# Designing a minibinder against ribosomal protein bS20

The site on small ribosomal subunit protein bS20 from Spirochaetota poses a problem of charge and flexibility. It is mostly helical and crowded with lysine and arginine, with a few nonpolar residues among them. A binder must accommodate both parts of these long side chains: the charged, well-solvated tips and the hydrocarbon stems.

Target sequence: MPNNLNAAKRQRQNVSRRLRNRTVKSSCKTAIKAFEVALKDNNKEVAEEKFKLSVKMLDSAAGKGIFHKNTVARKKSRMSAALAGINA

Starting minibinder, 90 residues: PPPDYDADLIRSQLEQLRDSVEAAIGSAKNEETRARLEEVKAAVEEIIDGMGSKADIISRLDSIAAQLEAIGTKPALDLVDQTADIQMTL

Predicted complex (target, then binder):
Amino acid sequence: MPNNLNAAKRQRQNVSRRLRNRTVKSSCKTAIKAFEVALKDNNKEVAEEKFKLSVKMLDSAAGKGIFHKNTVARKKSRMSAALAGINA
Amino acid sequence: PPPDYDADLIRSQLEQLRDSVEAAIGSAKNEETRARLEEVKAAVEEIIDGMGSKADIISRLDSIAAQLEAIGTKPALDLVDQTADIQMTL
Repeated sequence: MPNNLNAAKRQRQNVSRRLRNRTVKSSCKTAIKAFEVALKDNNKEVAEEKFKLSVKMLDSAAGKGIFHKNTVARKKSRMSAALAGINA
Repeated sequence: PPPDYDADLIRSQLEQLRDSVEAAIGSAKNEETRARLEEVKAAVEEIIDGMGSKADIISRLDSIAAQLEAIGTKPALDLVDQTADIQMTL
């Protein structure tokens, strides 16, 4: 049997990366949902808290290549505009 | 070789986006806005008809989002949120 250990190593690394990326995506979605709920409830203090958390998580995910940087920049801009609507 | 994304899920989300754009076309208040939204709808349909790579779909959605931002109406800006959700699912 030729060199199946190299193929197995690559498969393990691929599975681990996909799991980590799915976990990061889920965490981002959770933070963004909490922000959206706070906006709906007109809860400025919580909305600001969850916005800051969401920005941090989105920037981190973009740095890892999980989201494209333009996608992250656009999402942050839309969230920032929504938050400003509460403050006005 | 299978695509590097869940094609059935993404196709379903793109079809939802197309339907949302169609609803925005129906409610548009002027002909210029309607024409620009029809161009957006055509762009979404092109993605659905020829779903390519993950990177290609993300790039095409980014162009669509820019078109929607240029329209700038509330319905168009809500559609920007929907495009971002699809990109983040990819």

Every structure here is computed, and each effect comes from comparing predicted interfaces rather than from measurement.

On the starting binder's helix 3, Asp62 and Glu69 form salt bridges with target Arg74, Ala65 rests against that arginine, and Ile58 meets target His68. On helix 4, Val80 lies against target Arg74 and Arg78, Asp81 and Asp85 pair with target Arg78 and Lys75 respectively, and Met88 contacts target Phe67 and Lys75. Each mutant is made from, and compared with, the best design so far, called the incumbent.

## D62E and D85E

Evaluated together, D62E and D85E hurt predicted binding. The longer Glu62 keeps the salt bridge to target Arg74 and adds a hydrogen bond and packing with target Asn70. However, binder Glu85 loses the aspartate's bridge to target Lys75, and binder Ile58 leaves target His68. Conserving charge does not guarantee the geometry of an ion pair. The starting design remains the incumbent.

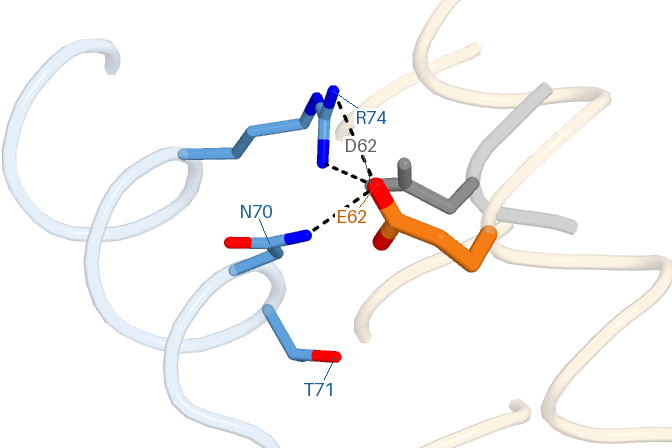
D62E beside target Asn70, Thr71 and Arg74, with the old side chain gray, the new one orange and target residues blue. Throughout, dashed lines are the polar contacts of just the one model drawn; some don't hold up in repeat predictions, and the text doesn't count them.

## A65S and L90E

What A65S with L90E produces is much weaker predicted binding. Serine puts a hydroxyl where binder Ala65 touches target Arg74, while glutamate replaces the binder's terminal Leu90, which has a backbone hydrogen bond with target Lys25. The mutant has no reliable placement on the target, so contacts cannot apportion the blame. Neither substitution is kept.

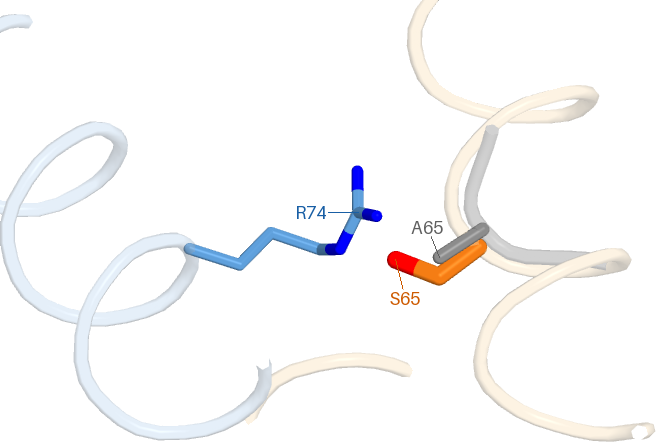
A65S overlaid on the incumbent's pose beside target Arg74.

## A65E and Q87L

With A65E and Q87L under evaluation, the result is a far looser predicted binder than the incumbent. An acid near target Arg74 looks complementary, but glutamate may not fit the space that binder Ala65 occupies. Leucine also removes the amide of binder Gln87, which lies against target Thr71. No dependable complex emerges to test either explanation.

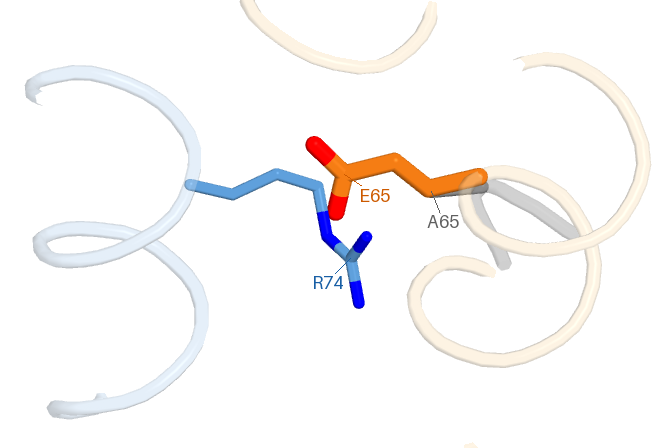
A65E superimposed on the incumbent's pose, with target Arg74.

## D62P and M88L

The thing to know about D62P with M88L is that it greatly weakens the modelled interaction. Proline removes the acid that binder Asp62 offers target Arg74 and probably distorts helix 3. Leucine replaces the flexible Met88 side chain with a shorter, branched one beside target Phe67 and Lys75. Either could matter, and the mutant's docking is uncertain.

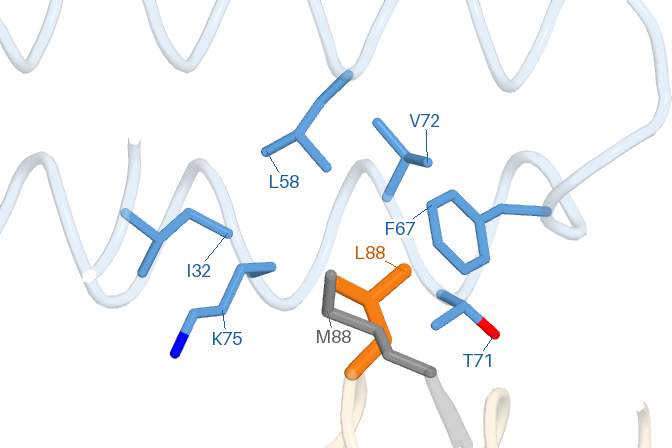
M88L among target Ile32, Leu58, Phe67 and Lys75.

## A65G and V80K

It seems from the prediction that the A65G, V80K mutant binds far less strongly than the incumbent. Binder Ala65 and Val80 flank target Arg74 from different helices, and the valine also reaches target Arg78. Glycine removes a methyl group and favors helices less, while lysine brings positive charge toward both arginines. These are plausible costs, though the new contacts cannot be established.

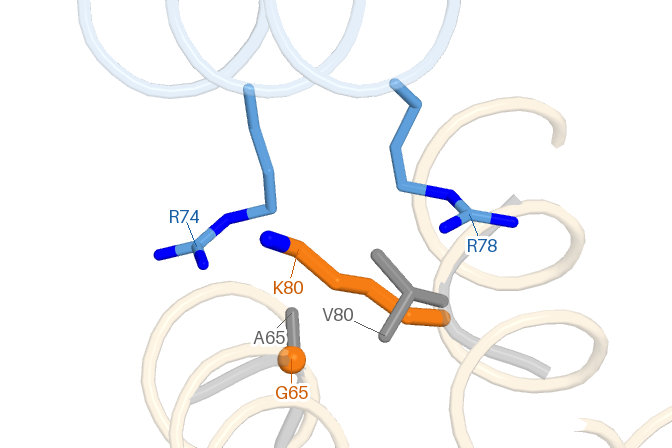
V80K and A65G overlaid on the incumbent's pose near target Arg74 and Arg78.

## D6P and M88N

Binding is computed for D6P with M88N, and the pair hurts it severely, leaving no credible bound arrangement. Binder Asp6 sits in a loop without lasting target contact. Suspicion therefore falls more on Asn88, a short polar replacement for the methionine against target Phe67, although an effect of the proline cannot be excluded.

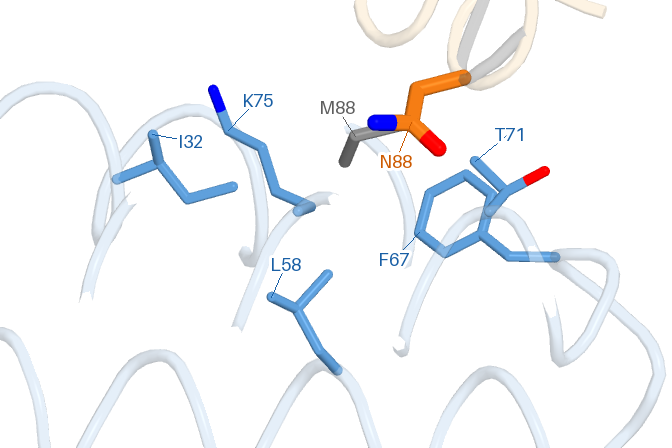
M88N placed on the incumbent's pose among target Ile32, Phe67 and Lys75.

## L77E and T89E

What L77E and T89E yield is weaker predicted binding, in a different orientation. Binder position 77 trades a backbone hydrogen bond with target Arg78 for a salt bridge to target Arg22. Binder Thr89 only grazes target Lys25 and Lys29, whereas Glu89 hydrogen-bonds to target Thr71 and pairs with target Arg74. On so basic a surface, added acids may encourage competing binding modes. The incumbent stays.

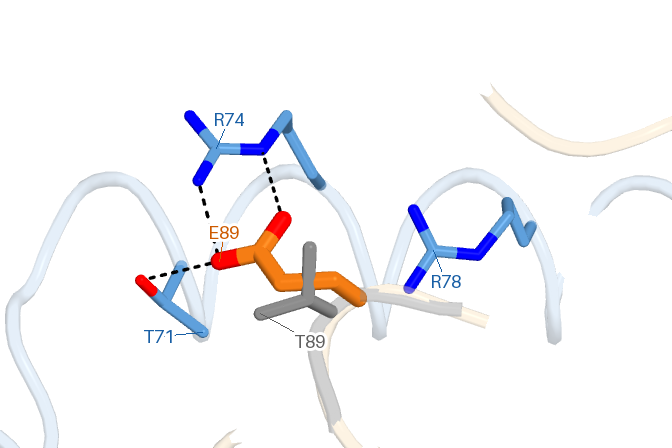
T89E with target Thr71, Arg74 and Arg78, the old binder superimposed on the new pose.

## L77W and M88L

Here L77W and M88L are evaluated, and the mutant is predicted to bind far more loosely than the incumbent. Binder Leu77 makes a backbone hydrogen bond with target Arg78, which a bulky indole would not obviously improve. Leu88 again replaces the methionine against target Phe67 and Lys75. The complex is too uncertain to interpret, and the recurrence of M88L suggests a cost without isolating it.

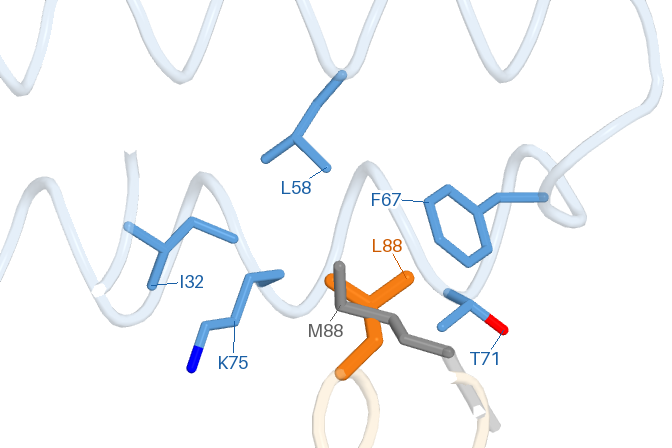
M88L near target Ile32, Phe67, Thr71 and Lys75.

## G50N and A65I

The point about G50N with A65I is that it sharply weakens the predicted interaction. Binder Gly50, on helix 2, has no stable target partner, while Ala65 lies directly against target Arg74. A branched isoleucine could crowd that arginine away from the binder's acids, but no trustworthy structure is available to show this.

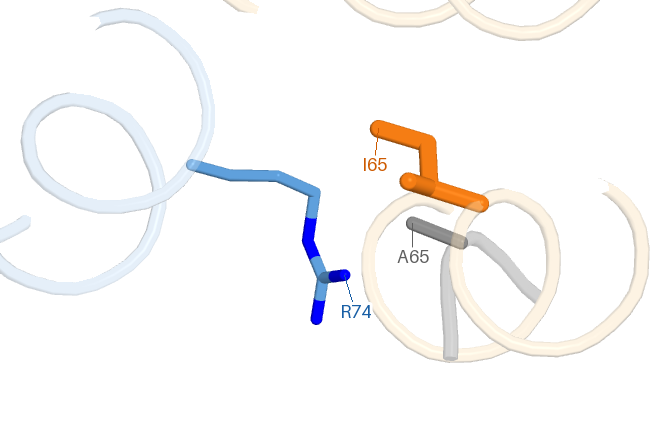
A65I next to target Arg74.

## L77W and M88D

The L77W, M88D mutant appears, as modelled, to bind much less strongly than the incumbent and finds no convincing position. Tryptophan again adds bulk near target Arg78. Binder Asp88 could in principle pair with target Lys75, but it gives up methionine's contact with target Phe67, and burying a carboxylate there is likely to be costly.

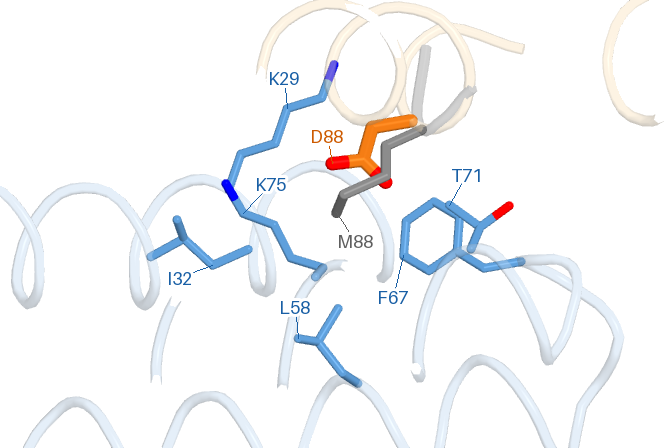
M88D overlaid on the incumbent's pose near target Lys29, Phe67 and Lys75.

## E69M and A84G

Assessed together, E69M and A84G badly hurt predicted binding. Binder Glu69 both lies along target Arg74 and pairs with its charge, and methionine can supply only the packing. Binder Ala84 just brushes target Thr71 and Lys75, and glycine removes its methyl group and may loosen helix 4. With the bound geometry unresolved, both remain possible causes.

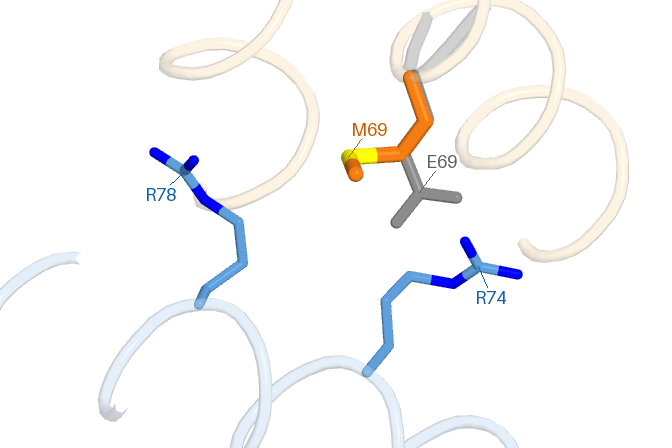
E69M superimposed on the incumbent's pose beside target Arg74 and Arg78.

## D62R and E69R

What D62R and E69R produce is far weaker computed binding, with no well-defined complex. Both binder acids that pair with target Arg74 become positively charged. Repulsion in place of attraction is the natural inference, although the share of each substitution is unknown.

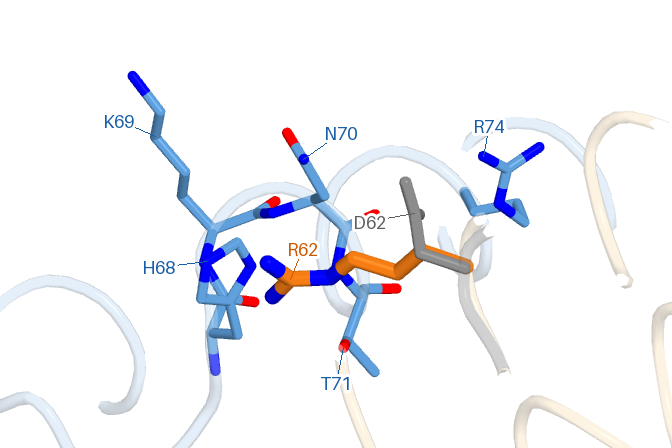
D62R placed on the incumbent's pose near target His68, Asn70 and Arg74.

## L77Y and L90Y

When L77Y and L90Y are evaluated, the result is a much looser predicted binder than the incumbent. Binder Leu77 and Leu90 have backbone hydrogen bonds with target Arg78 and Lys25 respectively. Tyrosines could in principle retain both, and the mutant cannot be placed reliably, so the contacts do not explain the loss.

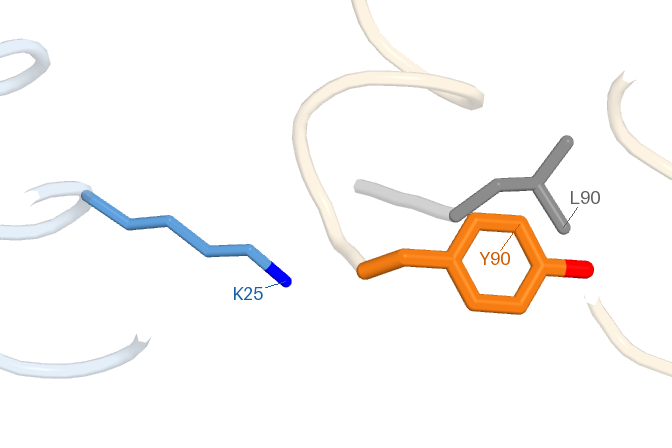
L90Y beside target Lys25.

## A65E and M88D

The thing to note about A65E with M88D is that it drastically weakens the modelled interaction. Both substitutions turn nonpolar binder contacts into acids, one against target Arg74 and the other against target Phe67 and Lys75. No clear binding mode results, which suggests that extra negative charge cannot replace local fit. The incumbent is still the starting design.

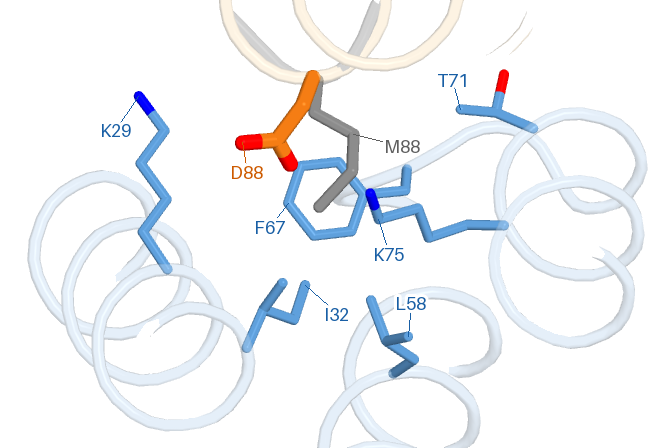
M88D superimposed on the incumbent's pose among target Ile32, Leu58, Phe67 and Lys75.

## E39A and I71V

It seems from the prediction that the E39A, I71V mutant binds more strongly than the incumbent. Neither binder position, 39 on helix 2 or 71 on helix 3, holds a target contact before or after, so direct contacts do not explain the gain. The smaller side chains might adjust how the binder's helices settle together. Both substitutions pass into the new incumbent.

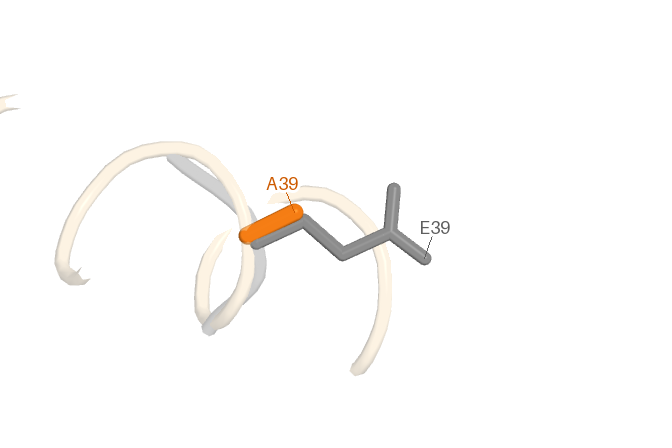
E39A, with no target residue near enough to draw.

## E69Q and M88I

Binding is modelled for E69Q with M88I, and the pair hurts it greatly. Glutamine keeps roughly the shape of binder Glu69 but cannot form its salt bridge with target Arg74. Isoleucine may fit poorly where the incumbent's Met88 now contacts target Ile32 as well as Phe67 and Lys75. The mutant's own contacts are uncertain, and both substitutions are dropped.

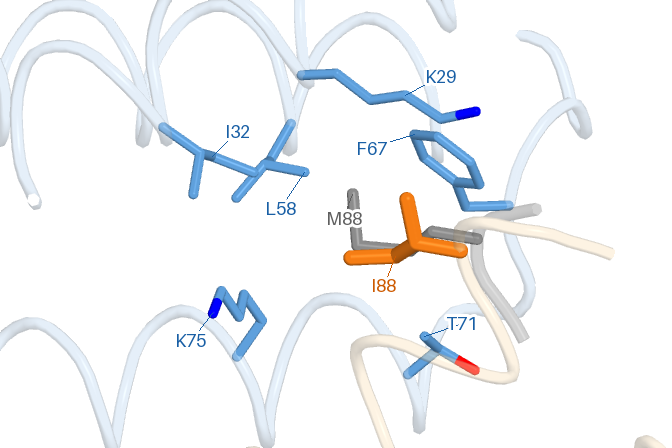
M88I among target Ile32, Leu58, Phe67 and Lys75.

## T33S and A84L

What T33S and A84L produce is far tighter predicted binding. Binder position 33, on helix 2, has no persistent target contact with either side chain. On helix 4, Ala84 only skims target Thr71 and Lys75, whereas Leu84 nestles against both and against target Arg74, probably filling space along the basic residues' stems. The gain comes despite losses at target Arg78: the backbone hydrogen bond with binder Leu77, a salt bridge with binder Asp78 and packing with binder Asp81. The contacts point to A84L, though no mutant separates it from T33S. Both are carried forward.

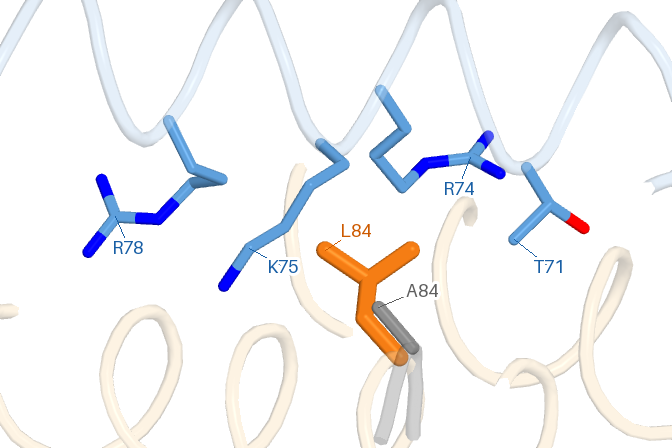
A84L with target Thr71, Arg74, Lys75 and Arg78.

## E69W and L77D

With E69W and L77D under evaluation, the mutant is a far looser predicted binder than the incumbent. Tryptophan replaces binder Glu69 with a large neutral ring that cannot form the salt bridge to target Arg74. Aspartate, a weak helix former, replaces binder Leu77, now only in glancing contact with target Arg78. No reliable arrangement distinguishes these effects, and neither substitution is kept.

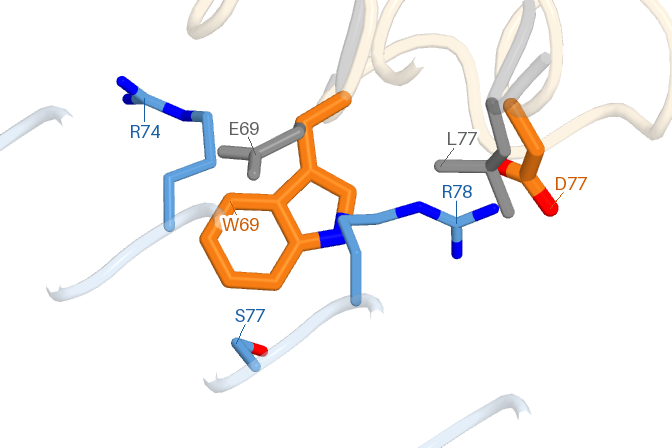
E69W and L77D overlaid on the incumbent's pose near target Arg74, Ser77 and Arg78.

## The resulting design and what the target asks of it

The best design carries T33S, E39A, I71V and A84L. It is predicted to bind far better than the starting design, and its interface is modelled with confidence.

Final sequence: PPPDYDADLIRSQLEQLRDSVEAAIGSAKNEESRARLEAVKAAVEEIIDGMGSKADIISRLDSIAAQLEAVGTKPALDLVDQTLDIQMTL

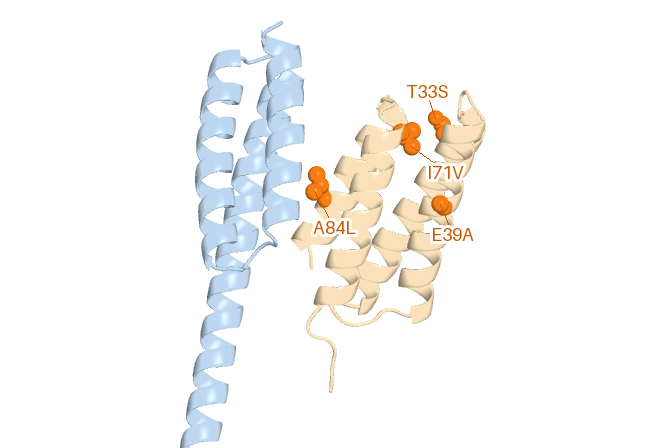
The whole final complex, with the target pale blue, the binder pale orange and side chains that differ from the start as orange spheres.

The predictions favor a binder that surrounds target Arg74 with both charge and packing. That means acids at binder positions 62 and 69, a small alanine at 65, and aliphatic side chains at 80 and 84, with leucine at 84 also reaching target Thr71 and Lys75. Beside this, they favor a flexible methionine at binder position 88 against target Ile32, Phe67 and Lys75.

Polar contacts complete the modelled interface. Binder Asp81 pairs with target Arg78, and binder Asp62, Gln87 and Thr89 hydrogen-bond to target Asn70, Thr71 and Lys29 respectively. Binder Leu90 retains its backbone hydrogen bond with target Lys25. Binder Lys54 sits near that same lysine, a possible repulsion that remains untested.

The predictions disfavor every mutant that replaces binder Ala65, Glu69 or Met88, even conservatively, and every mutant that adds an acid to the binding face. Because substitutions always come in pairs, these preferences are inferred from recurring patterns. They favor keeping the acids around target Arg74 and adding nonpolar contact where there is room, over making the binder more negative.